# Editing a nanobody against Curionopolis virus PAG1

The starting design was a 125-residue nanobody (VHH) lying across a helix of the PAG1 protein from Curionopolis virus, with CDR3 reaching toward a neighbouring strand and loop. Every structure and effect on binding described here was computed by a model, and none was measured.

Target sequence: MKSLGDWLFQYSLDRSLFVTRMFESEEEFLDFYVDLYIACKSVNESIHVTVTRSLIDPFHVIFRIWQT

Starting nanobody: EVQLVESGGGLVQPGGSLRLSCAASGVTFYTFVMGWFRQAPGKGREFVATHRSTKTGTRTNYADSVKGRFTISRDNAGNSVYLQMNSLRAEDTAVYYCLFLELDISPSFSNYDYWGQGTQVTVSS

Predicted structure:
Amino acid sequence: MKSLGDWLFQYSLDRSLFVTRMFESEEEFLDFYVDLYIACKSVNESIHVTVTRSLIDPFHVIFRIWQT
Amino acid sequence: EVQLVESGGGLVQPGGSLRLSCAASGVTFYTFVMGWFRQAPGKGREFVATHRSTKTGTRTNYADSVKGRFTISRDNAGNSVYLQMNSLRAEDTAVYYCLFLELDISPSFSNYDYWGQGTQVTVSS
């Protein structure tokens, strides 16, 4: 799997990257989300993270990384 | 909604210390991250440090360039964050921006980020 930085270079302003991850707890999810957010903002402040959680399994999470 | 007031910047000699403060008002959600990014002239924003309270304590993260020299902390009320900067170097010269990231932890997760206006830190030899 390519690094987050490699993916963001590959996906321009008009594209999105989706990453799906399963977590064992809310704290594990929050730690990952914060790390992802910081990584995105460290590459470019215009890169955003959108989170979608399953209603059936809220620890089955889809992250959308996109740029304005 | 959330408003941030940064303070504590200034001019110091190399090896000196400064303490930055950032106070948040209008906070809506209990789960939030506070932290600092910085921007030197002609460069992009660079991560410095973050702080989040957890069930078992705190989680802090630091950029490698500041580890061992900078310490992030939060007051007892939880609405102010501090960055203690020791052993300052010329390359620490930058505008320091406070980050406040609110997390609405519900089945439909939402995040709201807020940035301060910045406080100038100048380390001059």

Numbering is sequential along each chain, rather than following an antibody scheme. In CDR2, Arg52 and Arg59 formed salt bridges with an acidic patch made of the target's Glu27, Asp31 and Asp35. Framework residues Phe37 and Phe47 covered target Ile38. In CDR3, Leu99, Leu101 and Asp113 gathered around target Tyr37, while Phe109 rested against target Phe29, Tyr33, Val51 and Arg53.

Each round edited the baseline, meaning the best nanobody so far.

## Round 1: Arg52Ser, Leu101Tyr, Ile105Leu, Pro107Gln

Compared with the baseline, these edits produced far looser predicted binding. Arg52 had paired with target Glu27 and Asp31, while the other residues had touched target Tyr37, Leu30 and Leu55, respectively. The model could not place the variant reliably, so the cause stayed unclear.

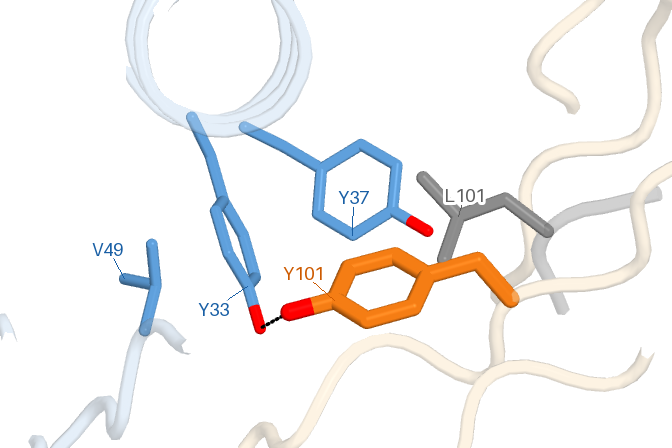
Leu101Tyr near target Tyr33, Tyr37 and Val49, with the old side chain gray, the new one orange and target residues blue. Dashes in these pictures mark polar contacts in a single prediction; the text follows the consensus of the predictions, so the two can differ.

## Round 2: Arg59Leu, Leu101Phe

This variant looked like a far worse binder in the model, and had no dependable pose. Leucine could not replace Arg59's salt bridges to target Asp31 and Asp35, and phenylalanine may have been too bulky beside target Tyr37.

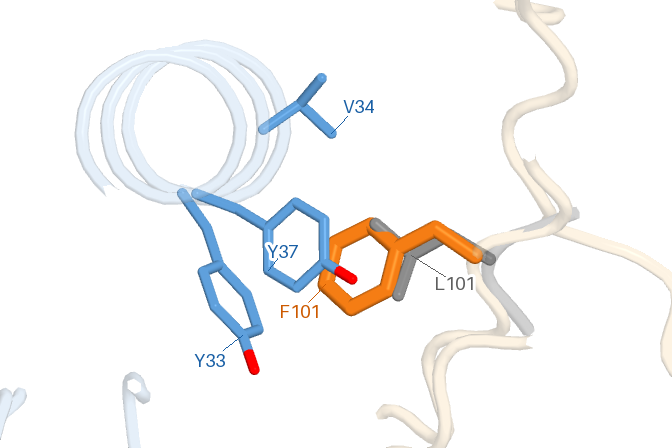
Leu101Phe with target Tyr33, Val34 and Tyr37.

## Round 3: Arg52Glu, Leu99Trp, Leu103Glu, Ser106Thr

With these edits in place, predicted binding was far weaker, and the pose uncertain. Glu52 would have faced the target's acids, Trp99 added bulk where leucine had met target Tyr37, and Glu103 put charge where leucine had met target Tyr33. Any of these might have hurt.

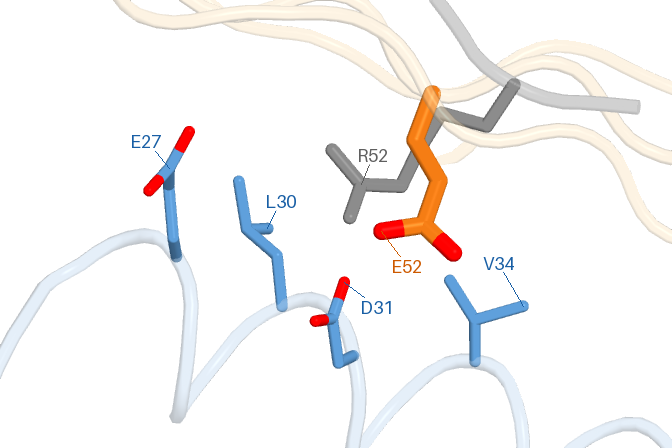
Arg52Glu with target Glu27, Leu30, Asp31 and Val34.

## Round 4: Phe109Glu, Asn111Gly

This pair produced tighter predicted binding and became the baseline. Position 109 traded its aromatic packing for a hydrogen bond to target Thr50 and a salt bridge with target Arg64. Gly111 gave up asparagine's hydrogen bond to target Tyr33, while Leu103 gained contact with target Leu30 and Val34. Glycine may have let the loop settle against the strand, though the edits were not tested separately.

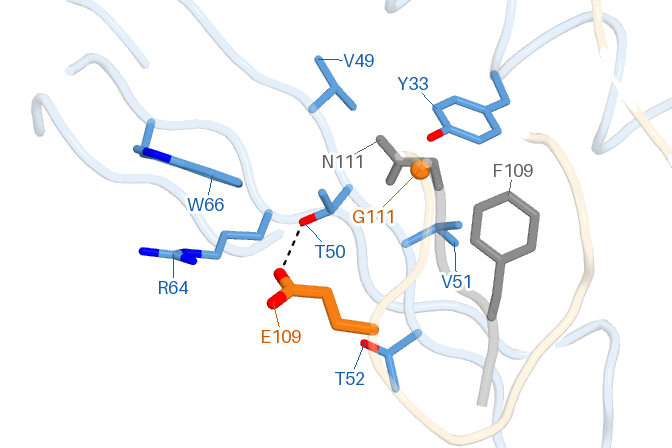
Phe109Glu and Asn111Gly near target Tyr33, Thr50, Val51 and Arg64, with the old binder laid onto the new pose.

## Round 5: Leu103Asp, Ser106Arg

The variant looked like a worse binder in the prediction. Asp103 kept target Leu30 but lost Tyr33 and Val34, suggesting that an acid suited this greasy surface poorly. Arg106 found no lasting partner, and Glu109 lost its hold on target Thr50 and Arg64.

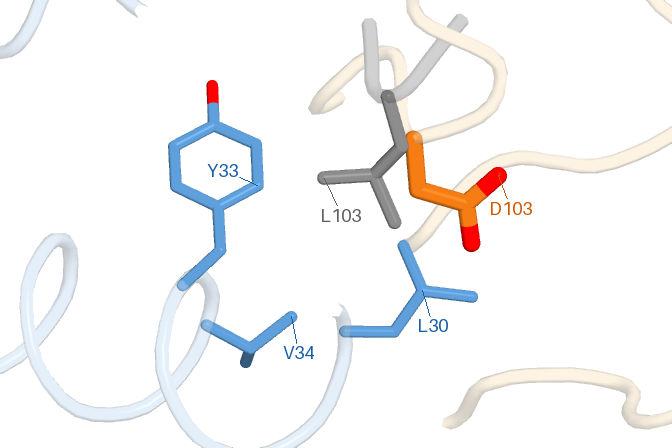
Leu103Asp with target Leu30, Tyr33 and Val34.

## Round 6: Gly57Tyr

With Gly57Tyr in place, predicted binding was about the same, so the baseline stayed. Unlike glycine, tyrosine reached the target, lying against Glu27 and hydrogen bonding to Asp31. Those gains were perhaps offset as Arg52 lost its bridge to target Glu27 and Leu103 left target Val34.

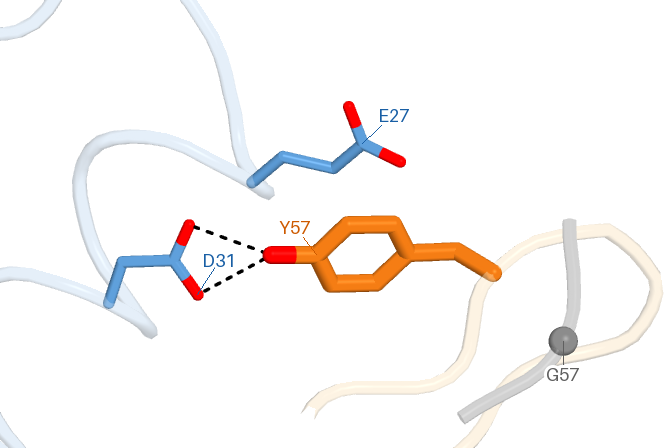
Gly57Tyr with target Glu27 and Asp31.

## Round 7: Pro107Met, Asp113Gln

These edits produced far looser predicted binding, with no trustworthy pose. Pro107 had touched target Leu55. Asp113 had hydrogen bonded to target Tyr37 and paired with Lys41, a salt bridge that neutral glutamine could not reproduce.

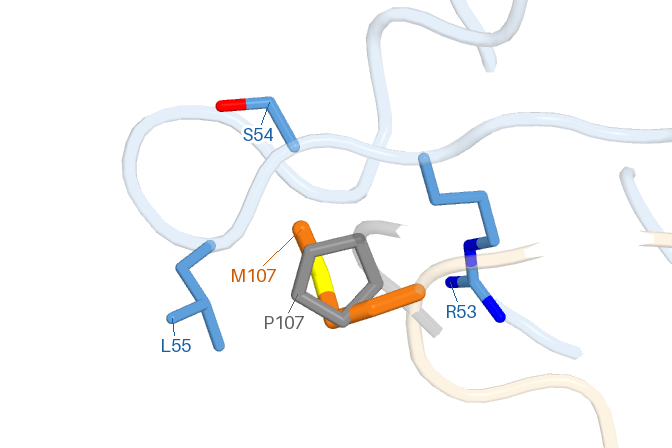
Pro107Met with target Arg53, Ser54 and Leu55.

## Round 8: Ile105Ser, Pro107Ser, Glu109Trp, Ser110Arg

The modelled variant looked like a far worse binder, and it sat differently. Both new serines lost touch with the target. Trp109 leaned on target Arg53 instead of Thr50 and Arg64, and Arg110 lost serine's backbone hydrogen bond with target Val51. CDR3 had apparently lost its grip on the strand.

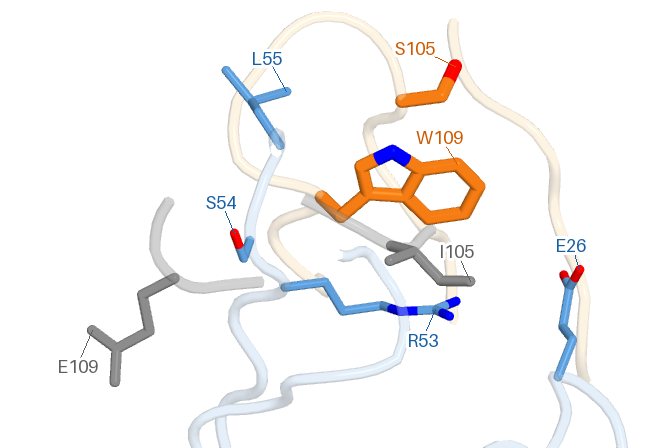
Glu109Trp and Ile105Ser near target Glu26, Arg53 and Leu55, with the old binder laid onto the new pose.

## Round 9: Leu99Arg, Asp113Thr

With this pair in place, predicted binding was far weaker, and no reliable pose emerged. Both original residues had contacted target Tyr37. Removing the acid and adding a positive charge near target Lys41 was a plausible cause.

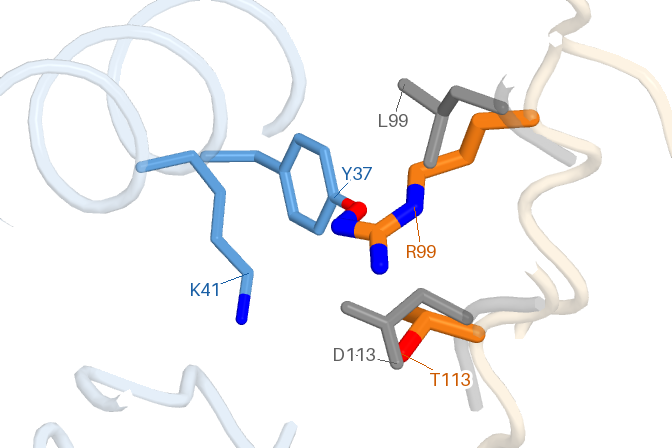
Asp113Thr and Leu99Arg with target Tyr37 and Lys41.

## Round 10: Pro107Ser

Pro107Ser produced equivalent predicted binding and was not kept. Serine still touched target Leu55, so the proline ring seemed dispensable, and this edit alone could not explain round 8.

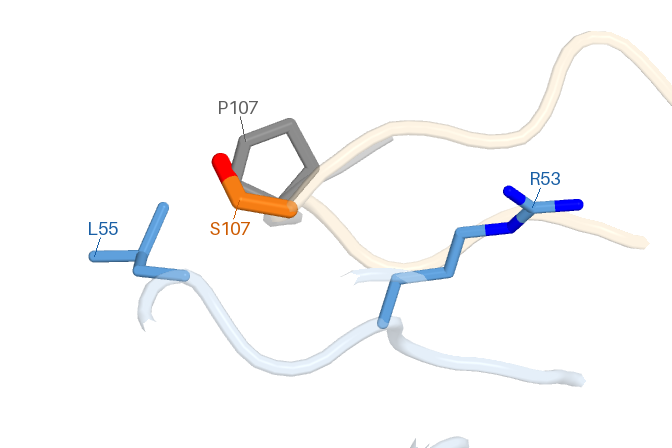
Pro107Ser with target Arg53 and Leu55.

## Round 11: Arg52Leu, Leu99Phe, Leu101His, Ser106Tyr

The variant looked like a worse binder in the model. Leu52 touched target Val34 but gave up arginine's salt bridges, and Glu109 lost its hydrogen bond to target Thr50. Phe99 and His101 both kept target Tyr37, and the histidine also bonded to target Tyr33, but this apparently did not compensate. Tyr106 made no steady contact.

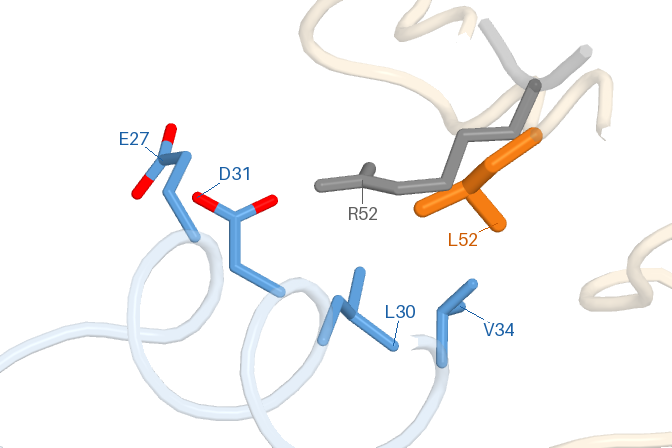
Arg52Leu with target Glu27, Leu30, Asp31 and Val34.

## Round 12: Ser108Arg

With Ser108Arg in place, predicted binding was stronger, and this became the baseline. Like serine, arginine only grazed target Val51 and Thr52, so its own contacts did not explain the gain. The effect may have been indirect: Leu103 gained a backbone hydrogen bond to target Arg53 and Ile105 reached target Leu55, although some packing elsewhere was lost.

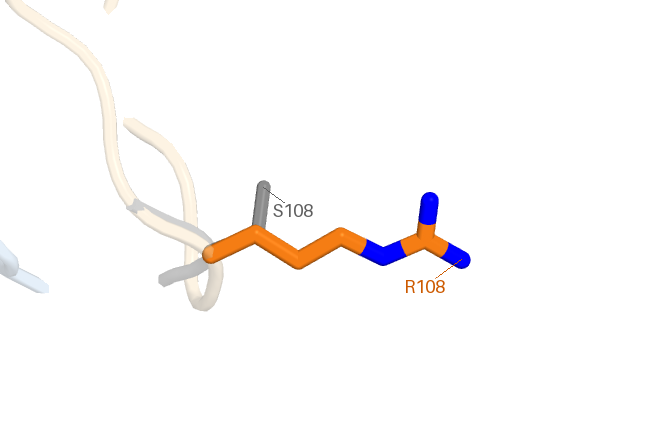
Ser108Arg, with no target residue close enough to be drawn.

## Round 13: Thr50Trp, Arg52Lys, Leu103Ser, Tyr112His

These edits produced far looser predicted binding. Trp50 covered more of the target helix, but Lys52 kept the bridge to target Asp31 without the one to Glu27. Ser103 lost target Leu30, while His112 and Glu109 lost, respectively, packing and a hydrogen bond at target Thr50. The added bulk apparently could not offset these scattered losses.

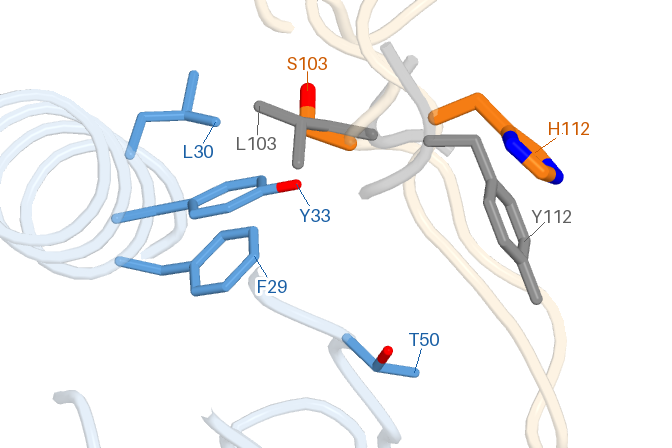
Leu103Ser and Tyr112His with target Phe29, Leu30, Tyr33 and Thr50.

## Round 14: Val33Phe, Arg52Thr

This variant looked like a far worse binder in the prediction. Phe33 reached target Tyr37 as well as Val34, but Thr52 barely met the target, and nothing replaced arginine's salt bridges. Thr54 also left target Glu27, and Leu103 lost its backbone bond to target Arg53.

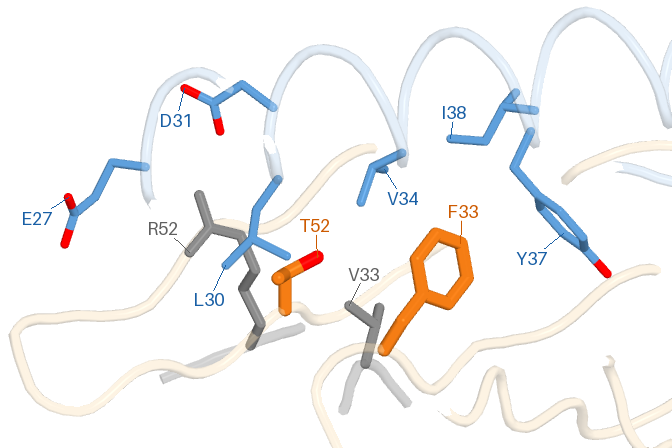
Arg52Thr and Val33Phe with target Glu27, Asp31, Val34 and Tyr37.

## Round 15: Thr54Ser, Lys55Arg, Arg108Gly, Ser110Glu

With these edits in place, predicted binding was weaker and the pose moved. Ser54 hydrogen bonded to target Glu27, while Arg55 found no partner. Glu110 touched target Thr50 but lost the backbone pairing with Val51. The contacts gained in round 12 also vanished, consistent with an indirect role for Arg108.

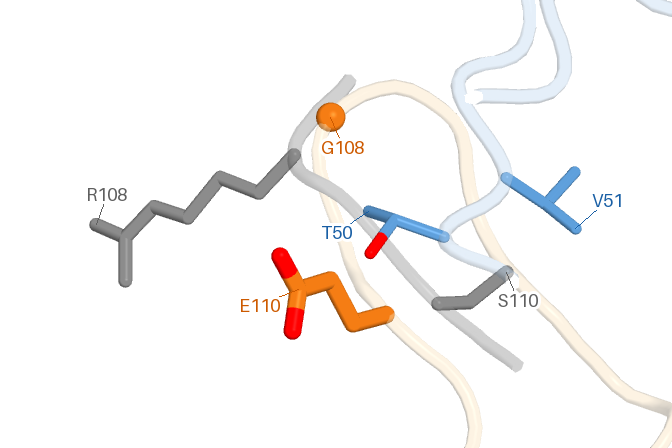
Ser110Glu and Arg108Gly with target Thr50 and Val51.

## Round 16: Phe32Pro, Met34Gln, Arg52Thr, Gly57Tyr

This set produced tighter predicted binding and became the baseline. Pro32 made a new contact with target Leu30, which Thr52 also touched, while Gln34, like methionine, stayed off the target. Arg52's salt bridges were gone, but Tyr57 lay against target Glu27 and hydrogen bonded to Asp31, and Tyr30 bonded to target Glu26. Considering rounds 6 and 14, tyrosine may have taken over arginine's job, though no single edit could be credited.

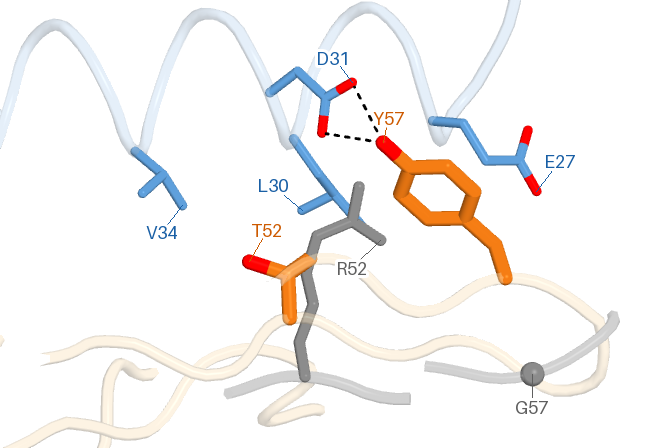
Arg52Thr and Gly57Tyr with target Glu27, Leu30, Asp31 and Val34.

## Round 17: Leu103Phe, Glu109Phe, Ser110Glu, Gly111Thr

The modelled variant looked like a far worse binder. Phe103 and Thr111 added packing, but positions 103 and 110 lost their backbone bonds to target Arg53 and Val51. Phe109 abandoned target Thr50 and Arg64, and Asp113 lost its bridge to target Lys41. Extra nonpolar contact seemed a poor exchange for these polar links.

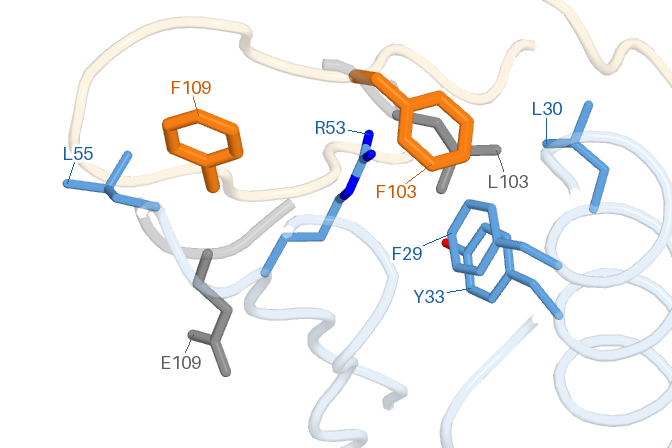
Glu109Phe and Leu103Phe near target Phe29, Leu30, Tyr33 and Arg53, with the old binder laid onto the new pose.

## Round 18: Thr54Asn, Tyr57Gly, Ile105Phe, Ser110Ala

With these edits in place, predicted binding was far weaker. Asn54 lost threonine's hydrogen bond to target Glu27, and Gly57 lost all of tyrosine's contacts, probably leaving the acidic patch underserved with Arg52 already gone. Phe105 moved off target Leu55 toward Phe29 and the strand. Ala110 preserved the backbone bond with target Val51.

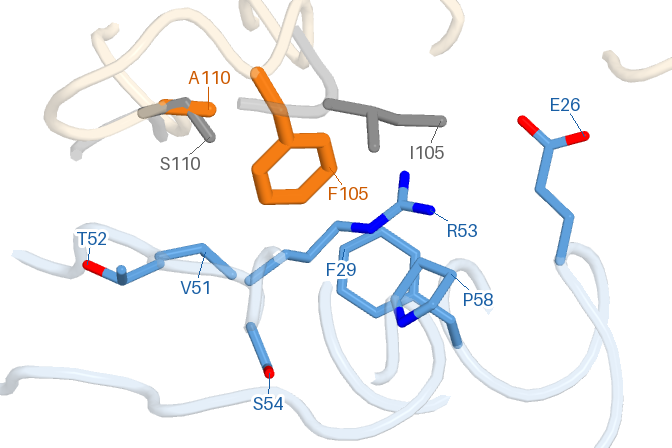
Ile105Phe and Ser110Ala with target Phe29, Val51, Thr52 and Arg53.

## The resulting design

The best design came from round 16 and carried Phe32Pro, Met34Gln, Arg52Thr, Gly57Tyr, Ser108Arg, Phe109Glu and Asn111Gly. It was predicted to bind far better than the start, with a confidently modelled interface.

Final nanobody: EVQLVESGGGLVQPGGSLRLSCAASGVTFYTPVQGWFRQAPGKGREFVATHTSTKTYTRTNYADSVKGRFTISRDNAGNSVYLQMNSLRAEDTAVYYCLFLELDISPRESGYDYWGQGTQVTVSS

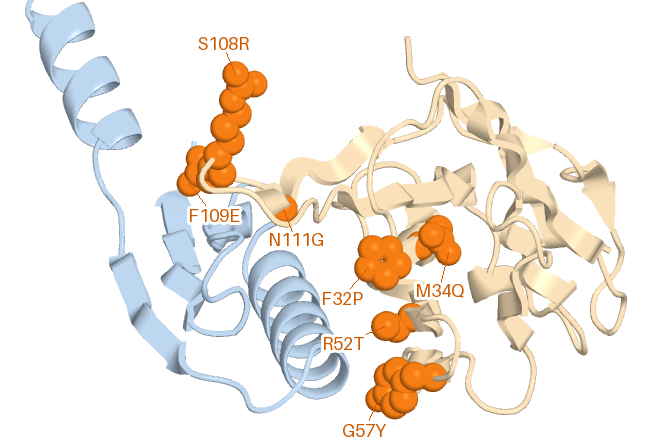
The whole final complex, with the target pale blue, the binder pale orange and side chains that differ from the start as orange spheres.

## What this target wants from a binder

The predictions favored hydrogen bond donors and positive charge facing the target's acidic patch, supplied by binder Thr54, Tyr57 and Arg59. Arg52 was replaced successfully only in a set that included Tyr57. Along the target helix, they favored modest side chains: binder Pro32 on Leu30, Val33 on Val34, and leucines 99, 101 and 103 around Tyr33 and Tyr37, with framework Phe47 covering target Ile38.

They also favored acids at binder positions 109 and 113, facing target Arg64 and Lys41. CDR3 did best with its backbone paired to target Val51 and Arg53, small residues at 110 and 111, and arginine at 108.

The changes to avoid, mostly inferred from combined edits, were removing those acids, putting charge at 99 or 103, enlarging 110, and leaving target Glu27 and Asp31 without partners. Bulky aromatics along the helix often added contacts, but those variants were still predicted to bind less well.